The binder covers a mixed surface of the target, built from helices, the edge of a strand and several loops. Greasy and aromatic side chains sit there among acidic and basic ones, so both shape and charge can matter. The target is an N-acetylmuramoyl-L-alanine amidase domain-containing protein from Marinobacter sp., and amidases of this kind cut the peptidoglycan of bacterial cell walls. Everything said here about structure or binding comes from computed models of the complex and how favorable their interfaces looked, not from measurements.

Target sequence: MPKIKNIFLHCSATGWGDALEFDRWHRARGWSGIGYHYVILNGRPFRDVDYWGFLDGQIQPGRSLDDDPIFEAHEVGAHVAGRNHSSIGVCLVGRDKFTDEQLRVAKELLTHLKYHFRLTFEDILGHCEAGTLGEQYATNKTCPNLPMPNFREYLYGMLGLAELQKKIAEHIRKIYG

The binder is a 72-residue minibinder.

Starting design: MKSEEEMIEKYVSKELVEEAIKALEVLDKLEERIKSKHDKFLIKLAKSQVVGEVLLEIYRGYFKELEEEEKQ

Folding the sequences together gives this model.
């Protein structure tokens, strides 16, 4: 199995959800289960429930991984066409807003995965950036709906969380109007 | 809209809640004592799994009720 080369960041494009719901959706489409390795909750696991602070920022494992840098066949995700065998998928529950806790947890998780798999911050890409690795991976999607250059500045410690949220709001307005 | 307290009280036994709280307290203490950043992260995942057991019970109960209502 090939070595992990990238982490791809995704959003669910919903205001609610969790790994169990995504697993069911993916299986209903004929896939072998959830395509992401990690899901970061926003505190709204179901469409019609209030925000649950208890769940905000919780990390749910999706498709399994072991600790080594070599994927086994059952660890291959389904999140970026053509790159699933060499990449980890991390999904934030969200579409047009993301909580402070989600962003803090994402930084912690991504920094840990980067360290563990000996990657750089430049190896952490939004799904929308997959085309930078090759034309065949390009997509018209805006996933994860984050301003990825500013998000990486936040990961580096060069941008604060409050300023990142301002950049996200600006980016979202450009996407949805 | 349903609050988290309402959902927990309706679908989750007191025993499961008590056991989840005890487990989280033990994991918090262990996390505090662990020096390795990797091992601390593994503890954070374990805590998320404990929370997930509570969510799973709510999920089963909530969707079972929705299915019964749709059959009406």
């Amino acid at each position: 199995m090939p070595k992990i080369k990238n982490i791809f960041l995704h959003c669910s494009a919903t205001g609610w959800g969790d790994a169990l719901e995504f697993d069911r959706w993916h299986r209903a489409r004929g896939w072998s289960g959830i395509g992401y390795h990690y899901v970061i909750l926003n505190g709204r696991p179901f469409r019609d429930v209030d925000y649950w602070g208890f769940l905000d920022g919780q990390i749910q494992p999706g498709r399994s991984l072991d600790d080594d840098p070599i994927f086994e066949a059952h660890e291959v995700g389904a999140h970026v066409a053509g790159r699933n065998h060499s990449s980890i998928g991390v999904c934030l529950v969200g579409r047009d807003k993301f909580t402070d806790e989600q962003l803090r947890v994402a930084k912690e998780l991504l920094t840990h995965l980067k360290y563990h798999f000996r990657l750089t911050f430049e190896d952490i890409l939004g799904h929308c950036e997959a085309g930078t690795l090759g034309e065949q991976y390009a997509t018209n999607k805006t996933c994860p709906n984050l301003p990825m250059p500013n998000f990486r500045e936040y990961l580096y410690g060069m941008l604060g969380l409050a300023e990142l949220q301002k950049k996200i709001a600006e980016h979202i307005r450009k996407i949805y109007g | 809209m349903k609050s988290e307290e309402e959902m927990i009280e309706k679908y989750v036994s007191k025993e499961l809640v008590e056991e989840a709280i005890k487990a989280l307290e033990v994991l918090d203490k262990l996390e505090e004592r662990i020096k390795s950043k990797h091992d601390k992260f593994l503890i954070k995942l374990a805590k998320s799994q404990v929370v997930g057991e509570v969510l799973l019970e709510i999920y089963r109960g909530y969707f079972k009720e929705l299915e019964e209502e749709e059959k009406q």

In the starting model, the binder's first loop, its helix 1 and its long helix 3 faced the target. M1 and K2 met target D50, while E4 and M7 on helix 1 lay against target W52. Along helix 3, F41 sat among target I59, L109 and H112, K44 formed a salt bridge with target E108, and S48 hydrogen-bonded to target Q58 and to the backbone of I59. Further along, L55 and I58 touched target W52, Y59 reached L20, E21, R24 and F46, and F63 rested on F46. This was the first lead, and each round changed the best design so far.

The first round tried E4Q, on helix 1. Once this mutation was made, the predicted interaction with the target was preserved as in the current lead, which stayed in place. E4 had lain against target W52, and Q4 did the same. The swap removed a negative charge but kept a polar side chain of similar size, which probably explains why so little changed.

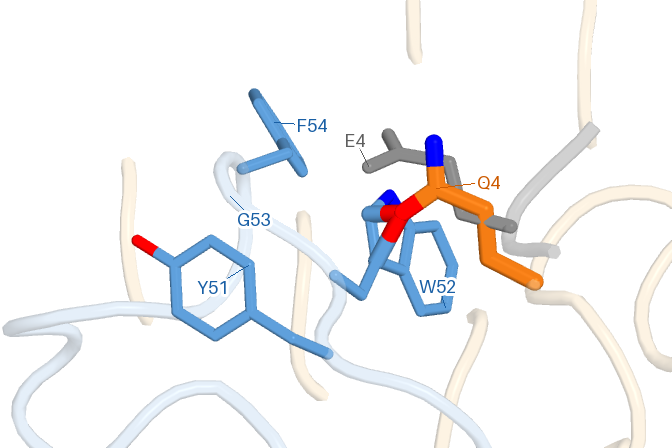
Close-up of E4Q, with the old side chain in gray, the new one in orange and target residues Y51, W52, G53 and F54 in blue. Only one of the repeated predictions is pictured each time, with dashes for its possible hydrogen bonds; the text follows the consensus of the predictions, so the two can differ.

Next came V51R, in the middle of helix 3. Here V51R was predicted to keep binding steady, and the lead was unchanged. Both V51 and R51 touched target F54 and Q58, although nearby Q49 lost its contact with target P61. A long, charged side chain could apparently be accommodated where a small greasy one had been.

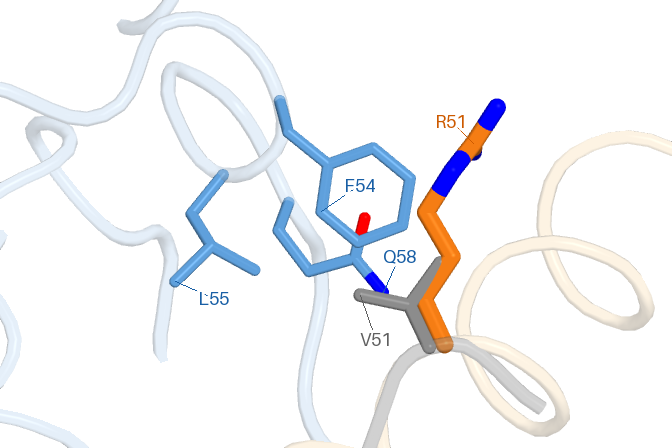
Close-up of V51R, with target residues F54, L55 and Q58.

The following round made K37P, near the start of helix 3. With K37P, binding to the target was likely to be comparable, according to the model, and the lead stood. Neither K37 nor P37 had a lasting contact with the target, so there was little at the interface to alter. Proline often disturbs helices, but this prediction showed no penalty for it.

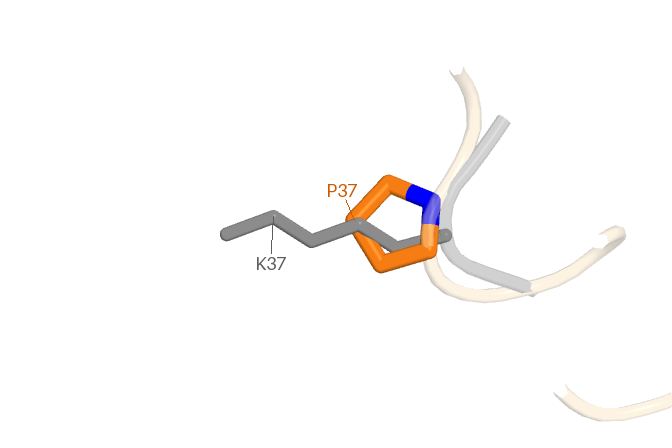
Close-up of K37P, with the old binder laid onto the new pose; no target residue is close enough to be drawn.

M7H returned to helix 1. What M7H did to predicted binding was weaken it, so M7 was kept. M7 had rested against target W52, whereas H7 had no reliably modelled position there. Histidine is more polar than methionine, and was probably a poorer partner for the tryptophan.

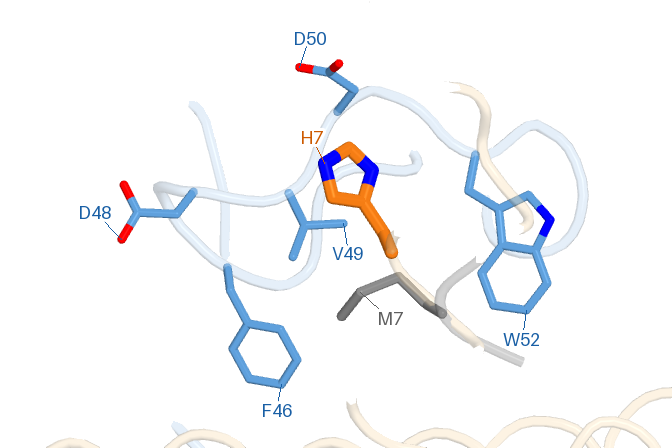
Close-up of M7H, with target residues F46, D48, V49, D50 and W52.

On helix 3, the binder was then changed by Q49F. What followed for predicted binding was no net effect, and the lead did not move. Q49 and F49 both touched target P61. The added aromatic bulk brought no new partner, which may be why it gained nothing.

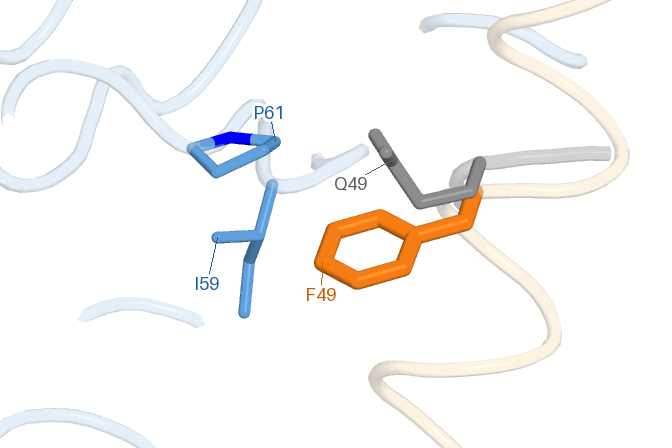
Close-up of Q49F, with target residues I59 and P61.

Further along helix 3, the next round tried Y59R. Relative to the current lead, Y59R seemed to favor complex formation with the target, by a large margin in the predictions, and it became the new lead. Y59 had touched target L20, R24 and F46 and hydrogen-bonded to E21 and R24. R59 kept L20 and F46 and formed salt bridges with target D18 and E21, though it also sat close to the like-charged R24. The likely reason is that a positive charge suited the two acids well enough to outweigh that repulsion. K2 also gained a backbone hydrogen bond to target W52, and I8 a contact with F54.

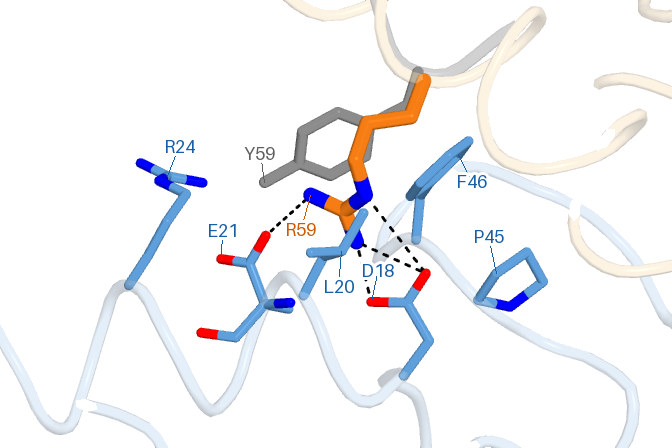
Close-up of Y59R, with target residues D18, L20, E21, R24, P45 and F46.

One turn earlier on the same helix came L55D. Once L55D was made, the interaction with the target was predicted to be badly undermined, and the lead kept its leucine. The binder's L55 had nestled against target D18, P45 and L55. D55 still touched target L55 and gained a hydrogen bond to Q60, but it lost P45 and put a negative charge near the target's own D18. Losing a greasy side chain and adding that repulsion probably cost more than the new bond returned.

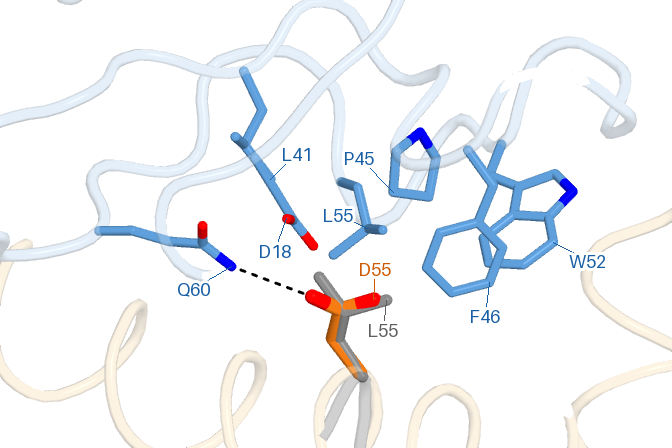
Close-up of L55D, with target residues D18, L41, P45, F46, W52, L55 and Q60.

The next round combined K2L, in the first loop, with L45S, on helix 3. Here K2L+L45S was predicted to lower binding severely, so neither mutation was carried forward. K2 had made backbone hydrogen bonds with target D50 and W52, and L45 had lain against target I59; neither replacement was placed reliably. Serine is a smaller, more polar partner for I59 than leucine, which may have contributed. The pair was never split, however, so the blame can't be assigned to either change.

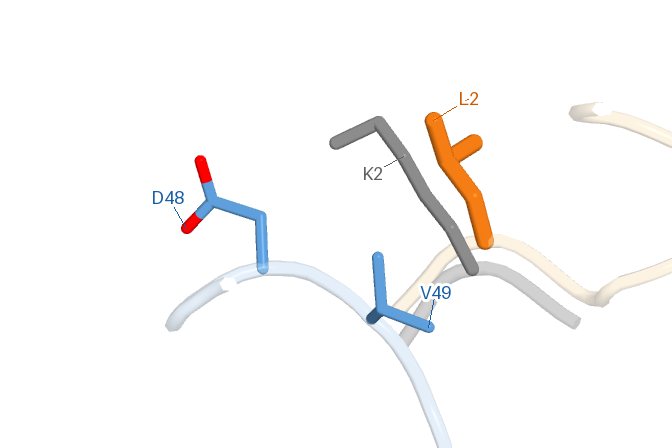
Close-up of K2L, with target residues D48 and V49.

F41W tested a larger aromatic on helix 3. With F41W, binding to the target was likely to be far poorer in the model, and phenylalanine stayed. F41 had touched target I59, E108, L109 and H112. W41 kept the last three but lost I59, and a new backbone hydrogen bond between K2 and target D48 did not make up for it. The extra bulk probably fitted this site less well.

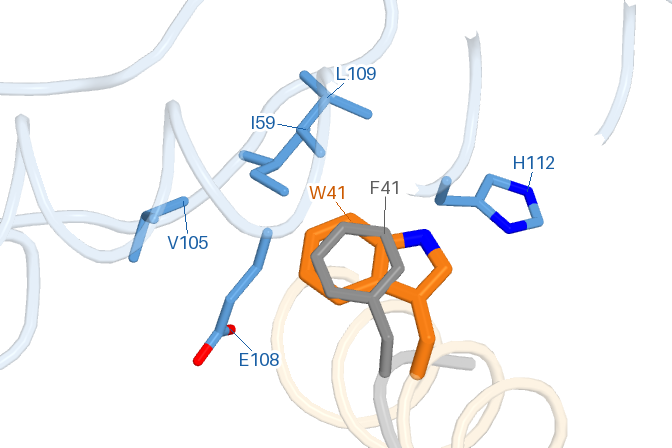
Close-up of F41W, with target residues I59, V105, E108, L109 and H112.

I58V made a small trim on helix 3. What I58V did to predicted binding was weaken it, and the lead retained isoleucine. Both side chains touched target F46 and W52, and M7 even picked up F46, but K2 lost its backbone hydrogen bond to W52. Valine is slightly smaller than isoleucine, so it may have filled the space against these aromatics less completely.

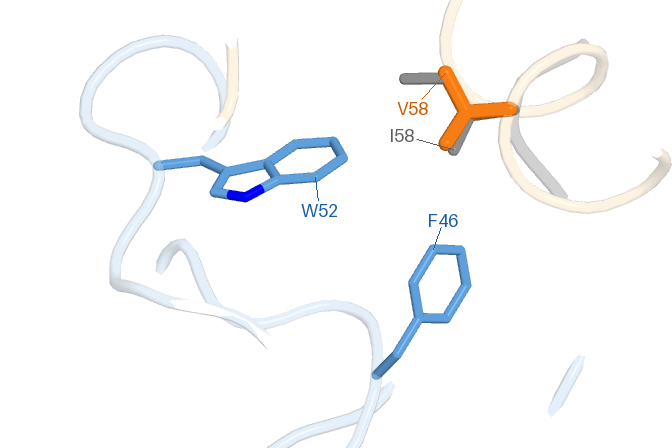
Close-up of I58V, with target residues F46 and W52.

Position 49 was revisited with Q49H. The binder was changed by Q49H, and what followed for predicted binding was no net effect; the lead carried on as before. Q49 had touched target P61, while H49 only grazed it. Since phenylalanine had also made no difference here, this contact seems to contribute little.

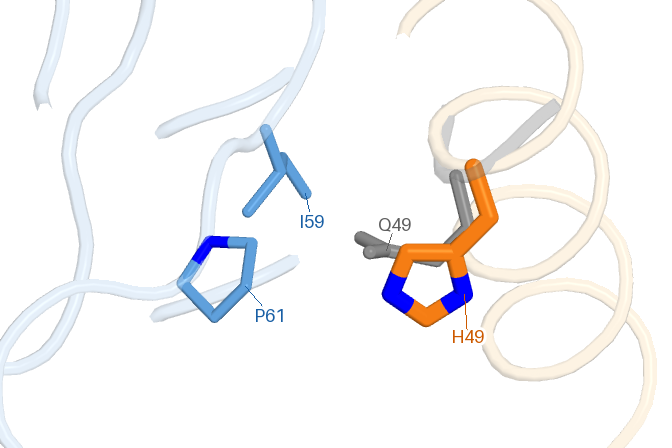
Close-up of Q49H, with target residues I59 and P61.

F41S took position 41 in the opposite direction, toward a small polar side chain. Relative to the current lead, F41S seemed to strongly disfavor complex formation with the target in the predictions, and it was dropped. The contacts of F41 with target I59, E108, L109 and H112 were gone, and S41 had no dependable placement. Serine is probably too small and too polar to replace the phenylalanine.

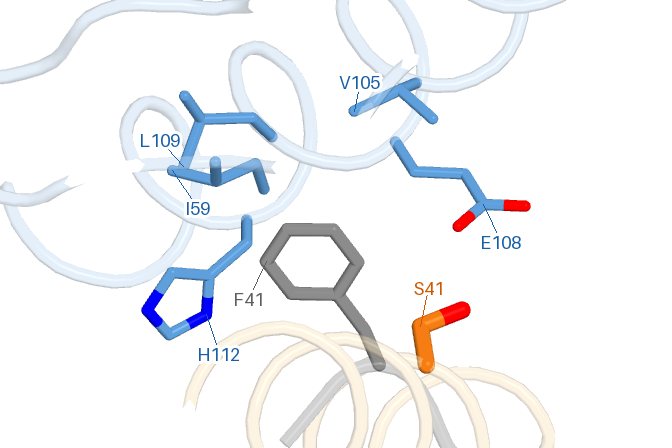
Close-up of F41S, with target residues I59, V105, E108, L109 and H112.

Two positions seen earlier were then changed together, as E4Q+V51H. Once E4Q+V51H was made, the predicted interaction with the target was strengthened, and the pair became the new lead. In the outgoing lead, E4 touched target W52 and F54 and hydrogen-bonded to the backbone of G53; Q4 kept all this and added the backbone of F54. H51 kept the contacts of V51 with target F54 and Q58 and added a hydrogen bond to Q58. K2 also gained a backbone hydrogen bond with D48. The extra polar contacts may explain the gain, but the two mutations weren't separated. E4Q alone had been neutral in the starting design, before Y59R.

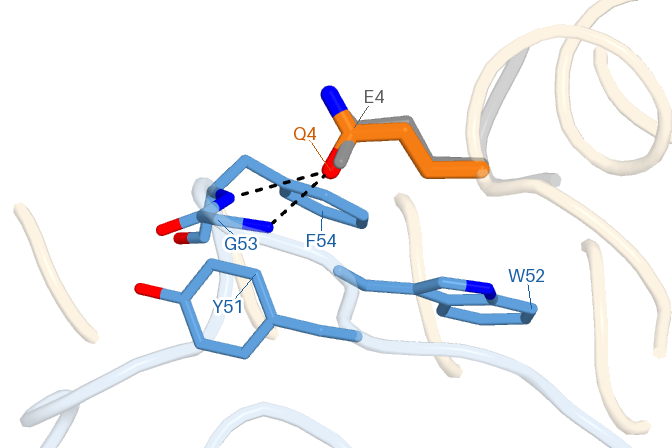
Close-up of E4Q, with target residues Y51, W52, G53 and F54.

Near the end of helix 3, the next round made F63E. Here F63E was predicted to raise binding, and it joined the lead. F63 had rested on target F46. E63 gave that up for a salt bridge with target R24, despite lying near the like-charged E21. The attraction to R24 was probably worth more than the lost aromatic contact.

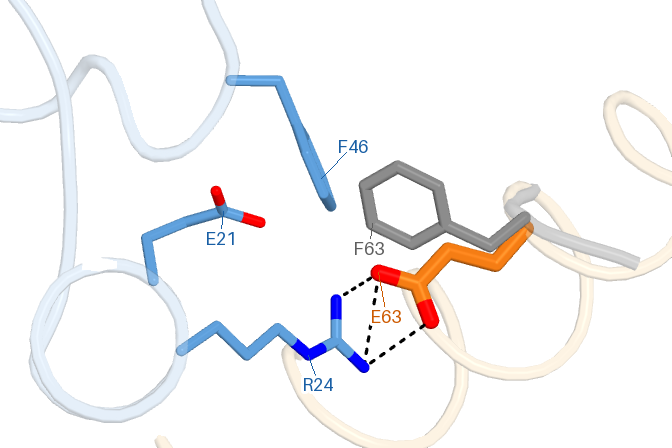
Close-up of F63E, with target residues E21, R24 and F46.

Back on helix 1 came I8E. With I8E, binding to the target was likely to be poorer in the model, so I8 remained. I8 had touched target F54, and E8 had no lasting contact. Q4 also lost its hydrogen bonds to the backbone of G53 and F54, and the binder's V54 lost target F54. A charged side chain was probably a poor substitute beside a phenylalanine.

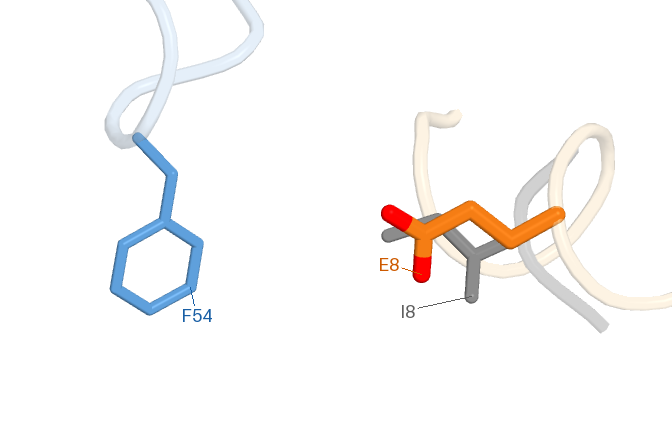
Close-up of I8E, with target residue F54.

S3T was a modest change in the first loop. What S3T did to predicted binding was leave it as it was, and the lead kept serine. S3 had only skimmed target D50 and W52, while T3 settled against D50. The two side chains are alike in size and polarity, which fits the lack of effect.

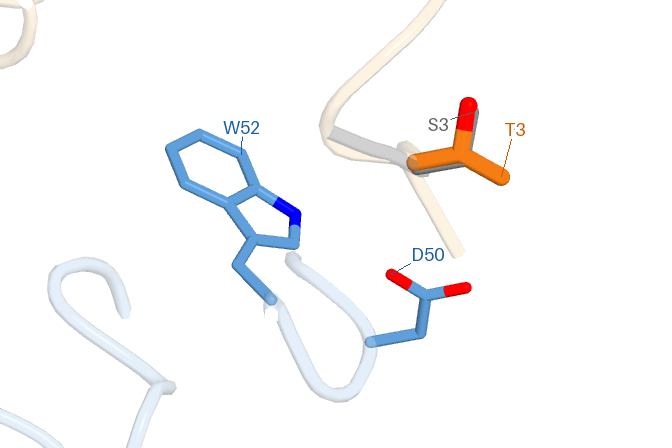
Close-up of S3T, with target residues D50 and W52.

Another pair followed, Q4M+H38M, spanning helices 1 and 3. The binder was changed by Q4M+H38M, and what followed was a severe predicted impairment of binding, so both were left out. M4 touched target V49 and W52 but lost F54 and the hydrogen bonds Q4 had made to the backbone of G53 and F54. M38 kept H112 and added Y115. Methionine cannot replace the hydrogen bonds of a glutamine side chain, a likely part of the loss, but the share due to H38M is unknown.

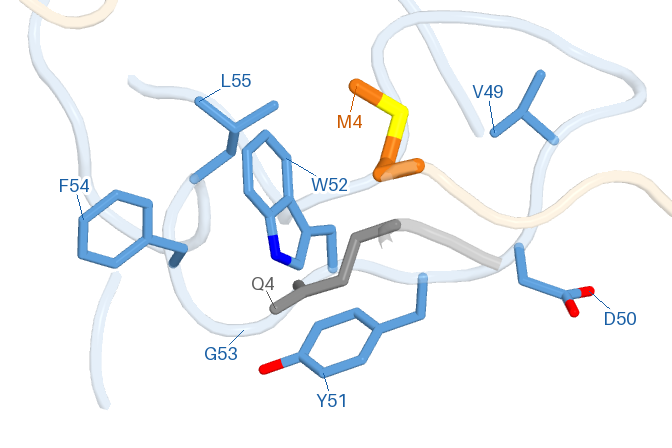
Close-up of Q4M, with target residues V49, D50, Y51, W52, G53, F54 and L55.

The overall best was therefore the design carrying Y59R, E4Q, V51H and F63E, predicted to bind far better than the start.

Final design: MKSQEEMIEKYVSKELVEEAIKALEVLDKLEERIKSKHDKFLIKLAKSQVHGEVLLEIRRGYEKELEEEEKQ

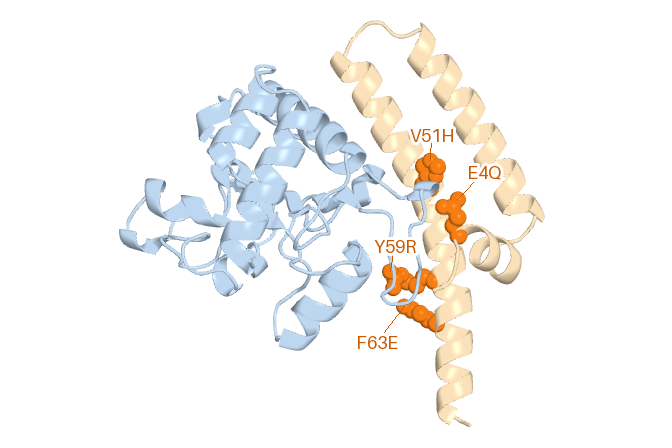
The whole final complex, with the target in pale blue, the binder in pale orange and the side chains that differ from the start as orange spheres.

Taken together, the predictions favor a binder that fits greasy side chains into the target's nonpolar spots and matches charges around them. Position 41 wanted phenylalanine beside I59, L109 and H112: both a larger aromatic and a small polar residue were far worse. Positions 55 and 58 favored leucine and isoleucine near P45, F46 and W52, with an acid at 55 especially costly near D18. On helix 1, M7 against W52 and I8 against F54 were better left nonpolar.

Charge paid off where it had an opposite partner. Arginine at 59 suited D18 and E21, and glutamate at 63 suited R24. K44 kept its salt bridge with E108 throughout the lead designs, though it was never tested. Polar side chains at 4 and 51 looked useful for reaching the backbone of G53 and F54 and the side chain of Q58, but their gain came as a pair. The losses with K2L+L45S and Q4M+H38M also leave the individual roles of those positions open. Positions 3, 37 and 49 tolerated the changes tried, so they offer freedom more than binding. What to avoid, on these predictions, is polar or charged replacement of the greasy contacts, and acids placed beside D18.